# Substitutions at the interface between a minibinder and ribosomal protein uS11

The starting design was a helical minibinder of 74 residues, set against the strands and neighbouring loops of uS11, a protein of the small ribosomal subunit.

Target sequence: MAEAPKKTKTKKKSSRKKINVPEGRVNIMAGYNNTLITITDPIGNAIAWSSSGASGFKGTKKATPYAAQVAAENATEKAKAYGLTKVNVFVKGIGNGREQALRGLIASGLEIQSITDITPVPHNGCRKRRVRRV

Starting design: SDEDERLVPIYINEFARYLLRFMGNELDGLLEDVERLGRRVRRRIRDPELLRDMMELIDTFLDLIREEIREQNQ

Predicted structure:
Amino acid sequence: MAEAPKKTKTKKKSSRKKINVPEGRVNIMAGYNNTLITITDPIGNAIAWSSSGASGFKGTKKATPYAAQVAAENATEKAKAYGLTKVNVFVKGIGNGREQALRGLIASGLEIQSITDITPVPHNGCRKRRVRRV
Amino acid sequence: SDEDERLVPIYINEFARYLLRFMGNELDGLLEDVERLGRRVRRRIRDPELLRDMMELIDTFLDLIREEIREQNQ
């Protein structure tokens, strides 16, 4: 019996116009246990997201540099469907996946206009044992 | 499902707004807002794979917020 044609109806809702986002913002949050990547338009509407957990990694493997790279590649691939070509990158956190997420982003072929580290620096809440000399 | 298709963009954009508050170091009320979002997503999203992905995203973000609050309260 011949295989019946696989028919998918195109669902068209009138709630959205064609969206083209040539410039966007990439937010990389590198925590100790996971790396989260979210890509937004300049206004802040999400167009793509991924985490190392969403890439099929679980448990301690979510913190691996490779998982973070895969997450960045997945997020940027999704964002390219919206016509994304230029990004400003904002990085928060010092987790293990920070560098590899940036590498995955760079490898994506997007034009990176800036990279800004917004990791908060403790100004007066830091307790430490360092010898203090004036 | 059709309901999931309508709700996911709404919840993801709400998530993105909270994420931008976090990236701007604006933590006042943020943890509660994200926790509330997570409860809503768990209640409303029907597709189990989608629910798992969305809850993993939200739980990851909660973890990051808690790390930040701990650092500021030191």
């Amino acid at each position: 019996m011949a295989e019946a044609p696989k028919k998918t109806k195109t669902k068209k809702k009138s709630s959205r116009k064609k969206i083209n986002v040539p410039e966007g913002r990439v937010n990389i949050m590198a925590g100790y246990n996971n790396t989260l990547i979210t890509i937004t338009d300049p206004i802040g509407n999400a167009i793509a997201w991924s985490s190392s957990g969403a890439s099929g990694f679980k448990g301690t493997k979510k913190a691996t540099p490779y998982a973070a790279q895969v997450a960045a590649e997945n997020a940027t691939e999704k964002a390219k469907a919206y016509g994304l070509t230029k990004v400003n990158v904002f990085v928060k956190g010092i987790g293990n996946g920070r560098e590899q997420a940036l590498r995955g982003l760079i490898a994506s072929g997007l034009e990176i206009q800036s990279i800004t580290d917004i990791t908060p620096v403790p100004h007066n809440g830091c307790r430490k044992r360092r010898v203090r000399r004036v | 499902s059709d309901e999931d298709e309508r709700l996911v963009p709404i919840y993801i954009n709400e998530f993105a707004r909270y994420l931008l508050r976090f990236m701007g170091n604006e933590l006042d009320g943020l943890l509660e807002d994200v926790e509330r979002l997570g409860r809503r997503v768990r209640r409303r999203i029907r597709d189990p794979e989608l629910l798992r992905d969305m809850m993993e995203l939200i739980d990851t973000f909660l973890d990051l917020i808690r790390e930040e609050i701990r650092e500021q309260n030191q």

On binder helix 1, Ile12 lay against target Trp49, while Leu19, Phe22 and Met23 gathered around target Met29. On helix 3, Leu57, Phe61 and Leu64 covered the hydrophobic patch formed by target Met29, Leu36 and Trp49. Binder Glu56 and Glu68 formed salt bridges with target Lys62 and Lys92, respectively.

All structures and binding outcomes described here were computed predictions, not measurements. Each design was made from and compared with the reference, meaning the best design so far, initially the starting one.

## Helix 1 and the following loop

Changing binder Asp28 to Glu left expected binding about the same. Neither side chain made lasting contact with the target from this loop, so the longer acid apparently had nothing to gain. Asp28 was kept.

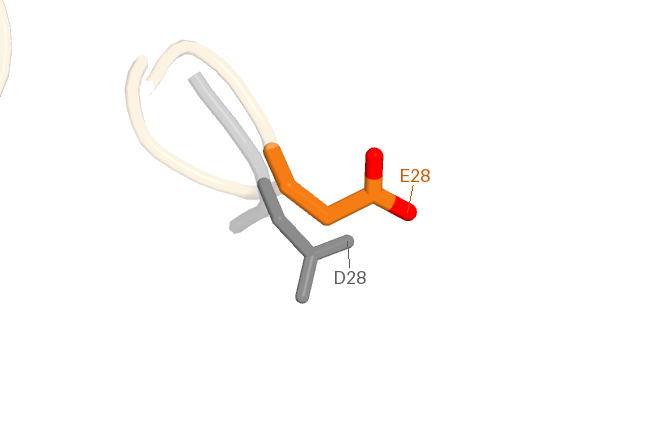
Binder Asp28 to Glu, with the old side chain in gray and the new in orange; target residues, blue in close-ups, are too distant to be drawn here. The close-ups each come from a single predicted structure, whose polar contacts are dashed; the text follows the consensus of the predictions, so the two can differ.

A design combining Glu5 to Asp with Met23 to Phe was expected to be a weaker binder. Position 5 had no stable target contact either way. Phe23 met the same target residues as the methionine: Asn27, Met29, Phe90, Lys92 and Ile118. A rigid ring may fit there less well than a flexible chain, but the unchanged contacts did not explain the loss, and neither substitution was tested alone.

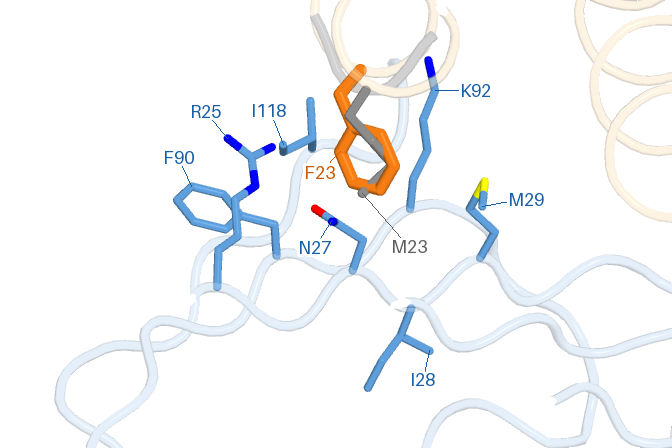
Binder Met23 to Phe among target Asn27, Met29, Phe90, Lys92 and Ile118.

## The face of helix 3

Substituting Leu64 to Val weakened predicted binding. Leucine had reached target Met29 and Leu36, whereas valine only grazed target Gly31. The shorter side chain probably left part of the hydrophobic patch uncovered.

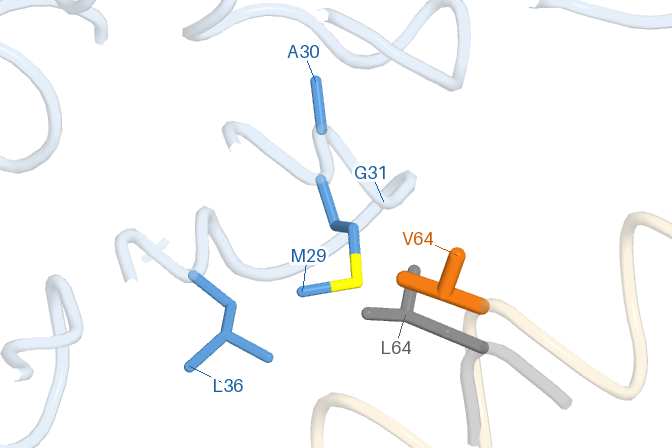
Binder Leu64 to Val beside target Met29, Gly31 and Leu36.

With Glu68 to Val, the design was expected to be a weaker binder. The glutamate had paired with target Lys92 and rested on target Pro120, but valine merely brushed the lysine. Losing both charge and reach plausibly accounted for the decline.

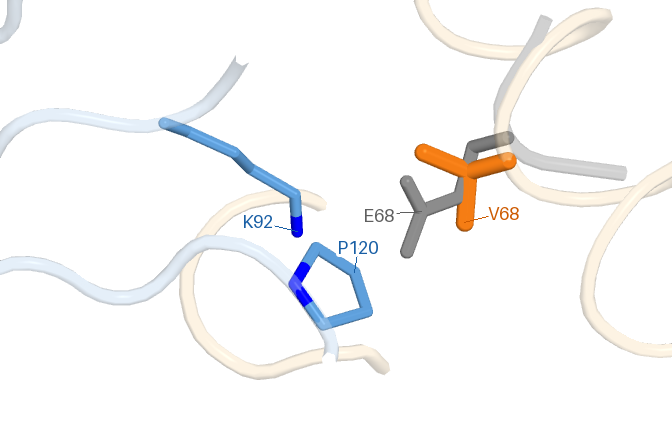
Binder Glu68 to Val near target Lys92 and Pro120.

Glu67 to Arg was expected to give a much weaker binder. The glutamate had lain against target Tyr32, and the arginine design could not be placed reliably on the target. A longer, oppositely charged side chain may suit this target loop poorly, though no dependable contacts were available to show why.

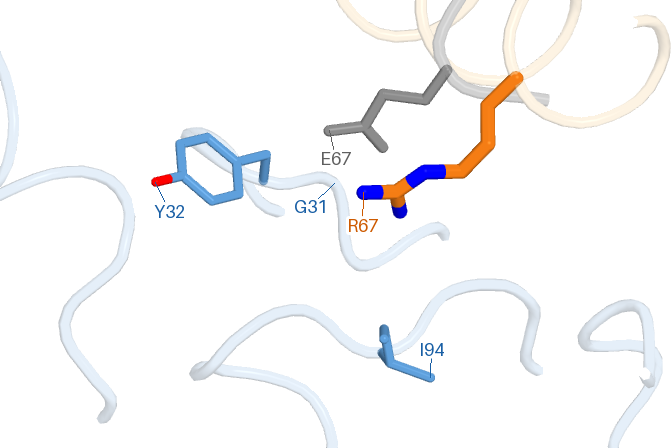
Binder Glu67 to Arg with target Gly31, Tyr32 and Ile94.

When Glu56 to Phe was paired with Glu68 to Val, predicted binding fell sharply. Glu56 had touched target Gly53 as well as Lys62, and the pair of substitutions removed both acids that formed salt bridges. The resulting binding position was uncertain. Because the decline exceeded that of Val68 alone, Phe56 probably added to the damage.

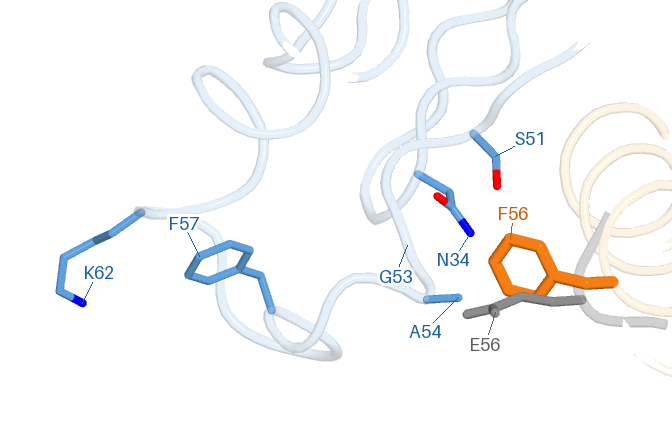
Binder Glu56 to Phe near target Gly53, Ala54 and Lys62.

Leu57 to Gly together with Glu67 to Gln was expected to make a weaker binder. Leucine had covered target Leu36 and Trp49, while glycine scarcely reached Leu36. Gln67 stayed against target Tyr32 and added a hydrogen bond to its backbone. Elsewhere, binder Phe15 replaced Ile12 on target Trp49, Phe61 left target Met29, and Glu68 lost its salt bridge. Glycine can leave a cavity and loosen a helix, a plausible cause, although the substitutions were not separated.

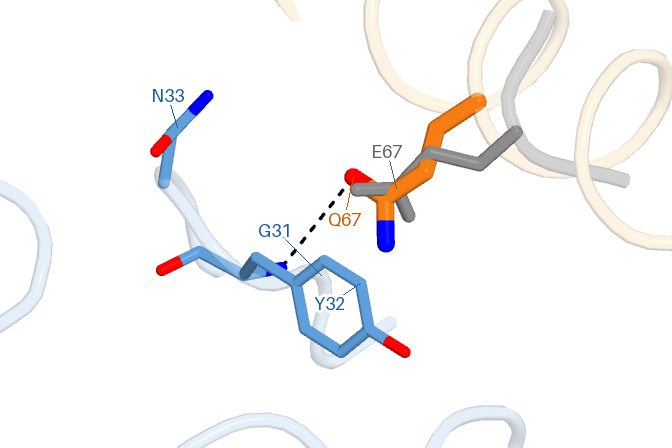
Binder Glu67 to Gln beside target Gly31, Tyr32 and Asn33.

The design carrying Leu57 to Trp was predicted to bind more weakly. No trustworthy arrangement of the complex emerged, perhaps because the bulky indole could not fit where leucine had met target Leu36 and Trp49. The starting design remained the reference.

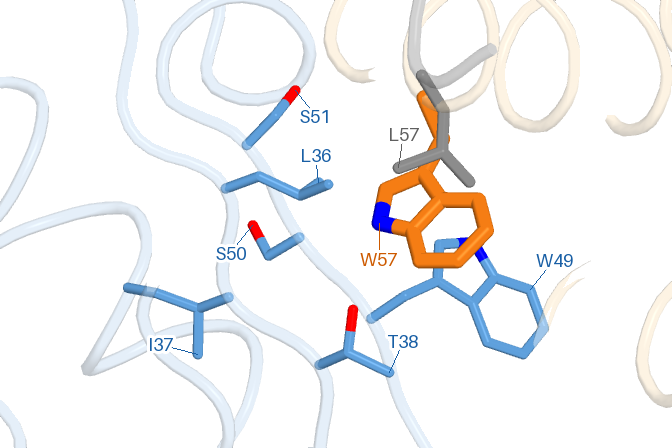
Binder Leu57 to Trp among target Leu36, Thr38, Trp49 and Ser50.

## From target Trp49 to the Tyr32 loop

Ile12 to Met was expected to give a stronger binder, and this design became the reference. Methionine kept the contact with target Trp49, and neighbouring binder Asn13 gained one with target Asn45. An unbranched, sulfur-containing chain may settle more easily against the aromatic ring.

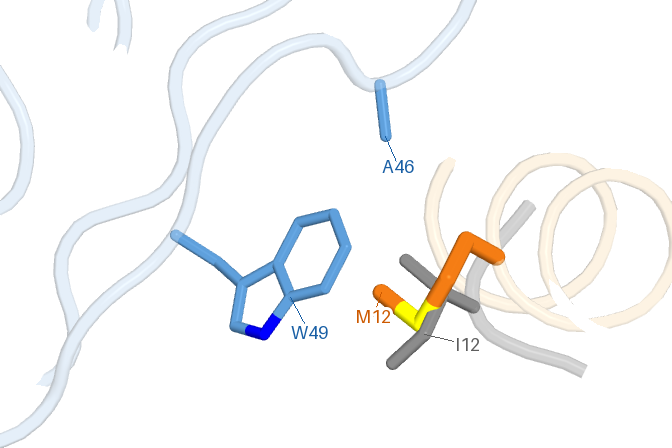
Binder Ile12 to Met beside target Ala46 and Trp49.

Changing Thr60 to Trp greatly weakened predicted binding. In the reference, threonine sat against target Asn34 and Leu36; with tryptophan, the binder's placement became unreliable. The space there was probably too tight for so large a ring.

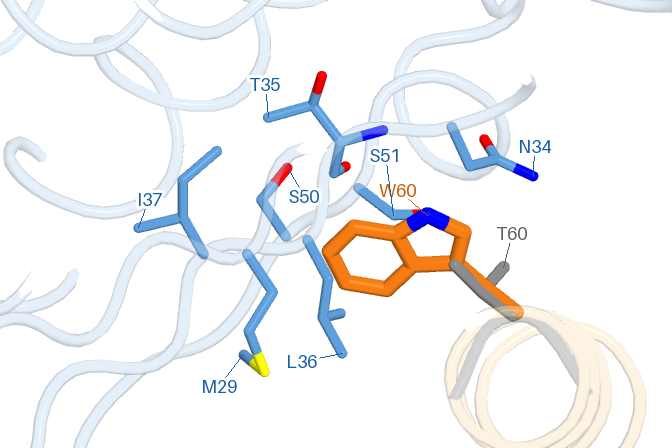
Binder Thr60 to Trp, overlaid on the reference's pose, with target Asn34, Leu36 and Ser51.

Glu71 to Arg was expected to yield a binder of similar strength and was not retained. The glutamate had only skimmed target Tyr32, and arginine found no lasting partner. The salt bridge from binder Glu68 to target Lys92 also disappeared, suggesting that its loss alone might not explain the Val68 result.

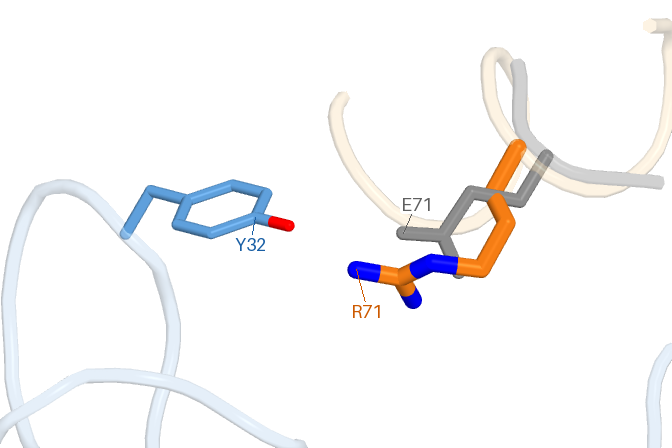
Binder Glu71 to Arg near target Tyr32.

With Phe61 to Tyr, a weaker binder was expected. Phenylalanine touched target Leu36 in the reference, and tyrosine touched both Leu36 and Met29, so the contacts did not account for the decline. One possibility was the cost of burying a polar hydroxyl against a hydrophobic surface.

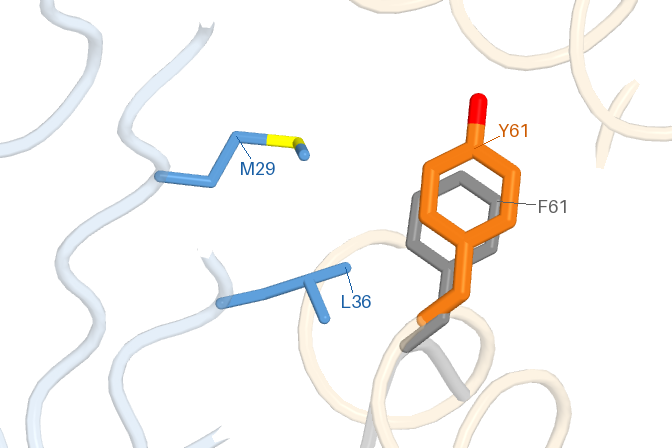
Binder Phe61 to Tyr beside target Met29 and Leu36.

The Leu57 to Val design was expected to be a stronger binder and became the reference, with Met12 retained. Valine preserved the contacts with target Leu36 and Trp49 and added target Ser50. Taken with the glycine and tryptophan designs, this suggested that the site suited a compact hydrophobic group, large enough to fill the space yet small enough to let the helix sit close.

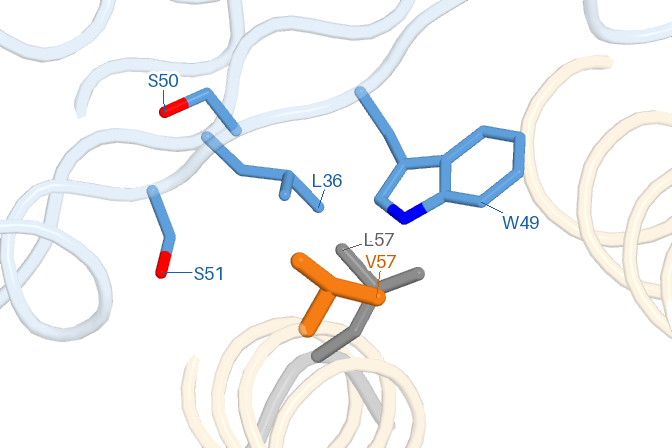
Binder Leu57 to Val among target Leu36, Trp49, Ser50 and Ser51.

## The end of helix 1 and the target strands

Leu19 to Val combined with Leu20 to Glu strengthened predicted binding, and both were carried forward. Val19 kept target Asn27 and Met29 but gave up Thr38. Leu20 had leaned on target Arg25, whereas Glu20 made only glancing contact with target Arg25 and Gly44. Binder Phe61 also regained target Met29. The smaller valine may have eased packing, and the acid may have complemented the arginine's charge, but neither could be credited alone.

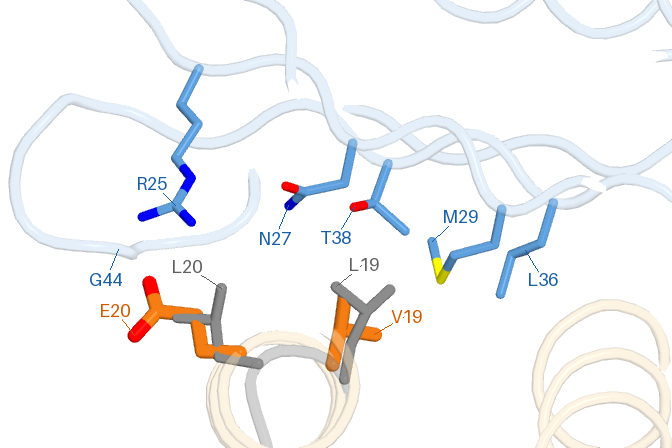
Binder Leu19 to Val and Leu20 to Glu with target Arg25, Asn27, Met29, Thr38 and Gly44.

After Phe22 to Tyr, expected binding was essentially unchanged. Both rings rested on target Met29 and Lys92, and the binder's backbone hydrogen bond to that lysine persisted. The hydroxyl seemed to add nothing, and Phe22 stayed.

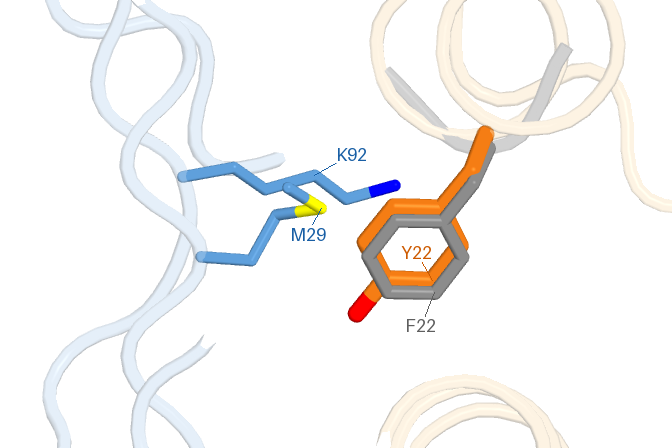
Binder Phe22 to Tyr beside target Met29 and Lys92.

Asn25 to Gly was expected to produce a comparable binder, so the reference stood. Asparagine had hydrogen-bonded to target Lys92 and touched target Pro120, while glycine hardly reached the lysine. These loop contacts apparently contributed little, perhaps because water competes for such hydrogen bonds.

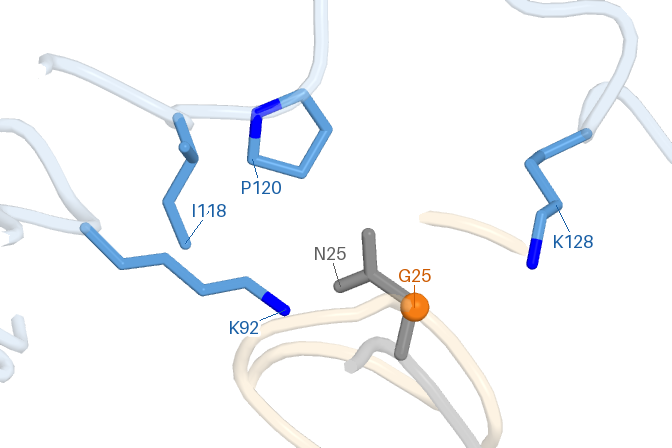
Binder Asn25 to Gly near target Lys92, Ile118 and Pro120.

## The whole interface

The best design carried Ile12 to Met, Leu19 to Val, Leu20 to Glu and Leu57 to Val. It was expected to be a much stronger binder than the starting design, and its interface was predicted with confidence.

Final design: SDEDERLVPIYMNEFARYVERFMGNELDGLLEDVERLGRRVRRRIRDPELLRDMMEVIDTFLDLIREEIREQNQ

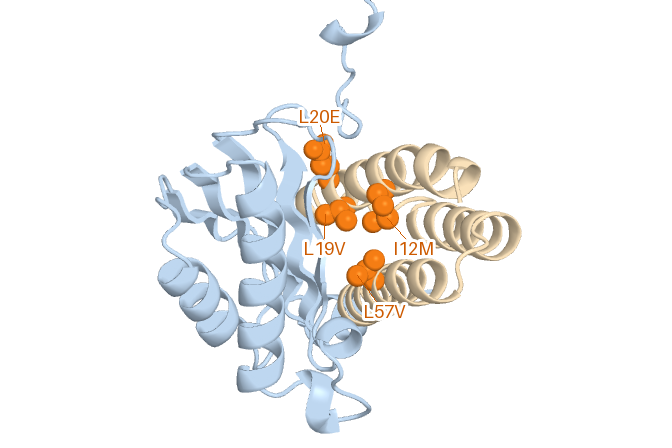
The final complex, with the target in pale blue, the binder in pale orange and side chains that differ from the start as orange spheres.

The predictions favored closely fitted hydrophobic side chains over target Met29, Leu36 and Trp49. On the binder, that meant flexible methionine at 12, compact valine at 57, phenylalanine rather than tyrosine at 61, and the reach of leucine at 64. Helix 1 completed the surface with Met23, either aromatic ring tested at 22, and Val19 paired with Glu20.

Around this core, the predictions favored keeping a small residue at binder position 60 and glutamates at 56, 67 and 68, which in the final design met target Lys58, Tyr32 and Lys92, respectively. Binder positions 25, 28 and 71 tolerated the substitutions tried. The changes to avoid, by these predictions, were tryptophan at 57 or 60, a shortened side chain at 64, arginine at 67, and hydrophobic replacements for the acids at 68 and probably 56.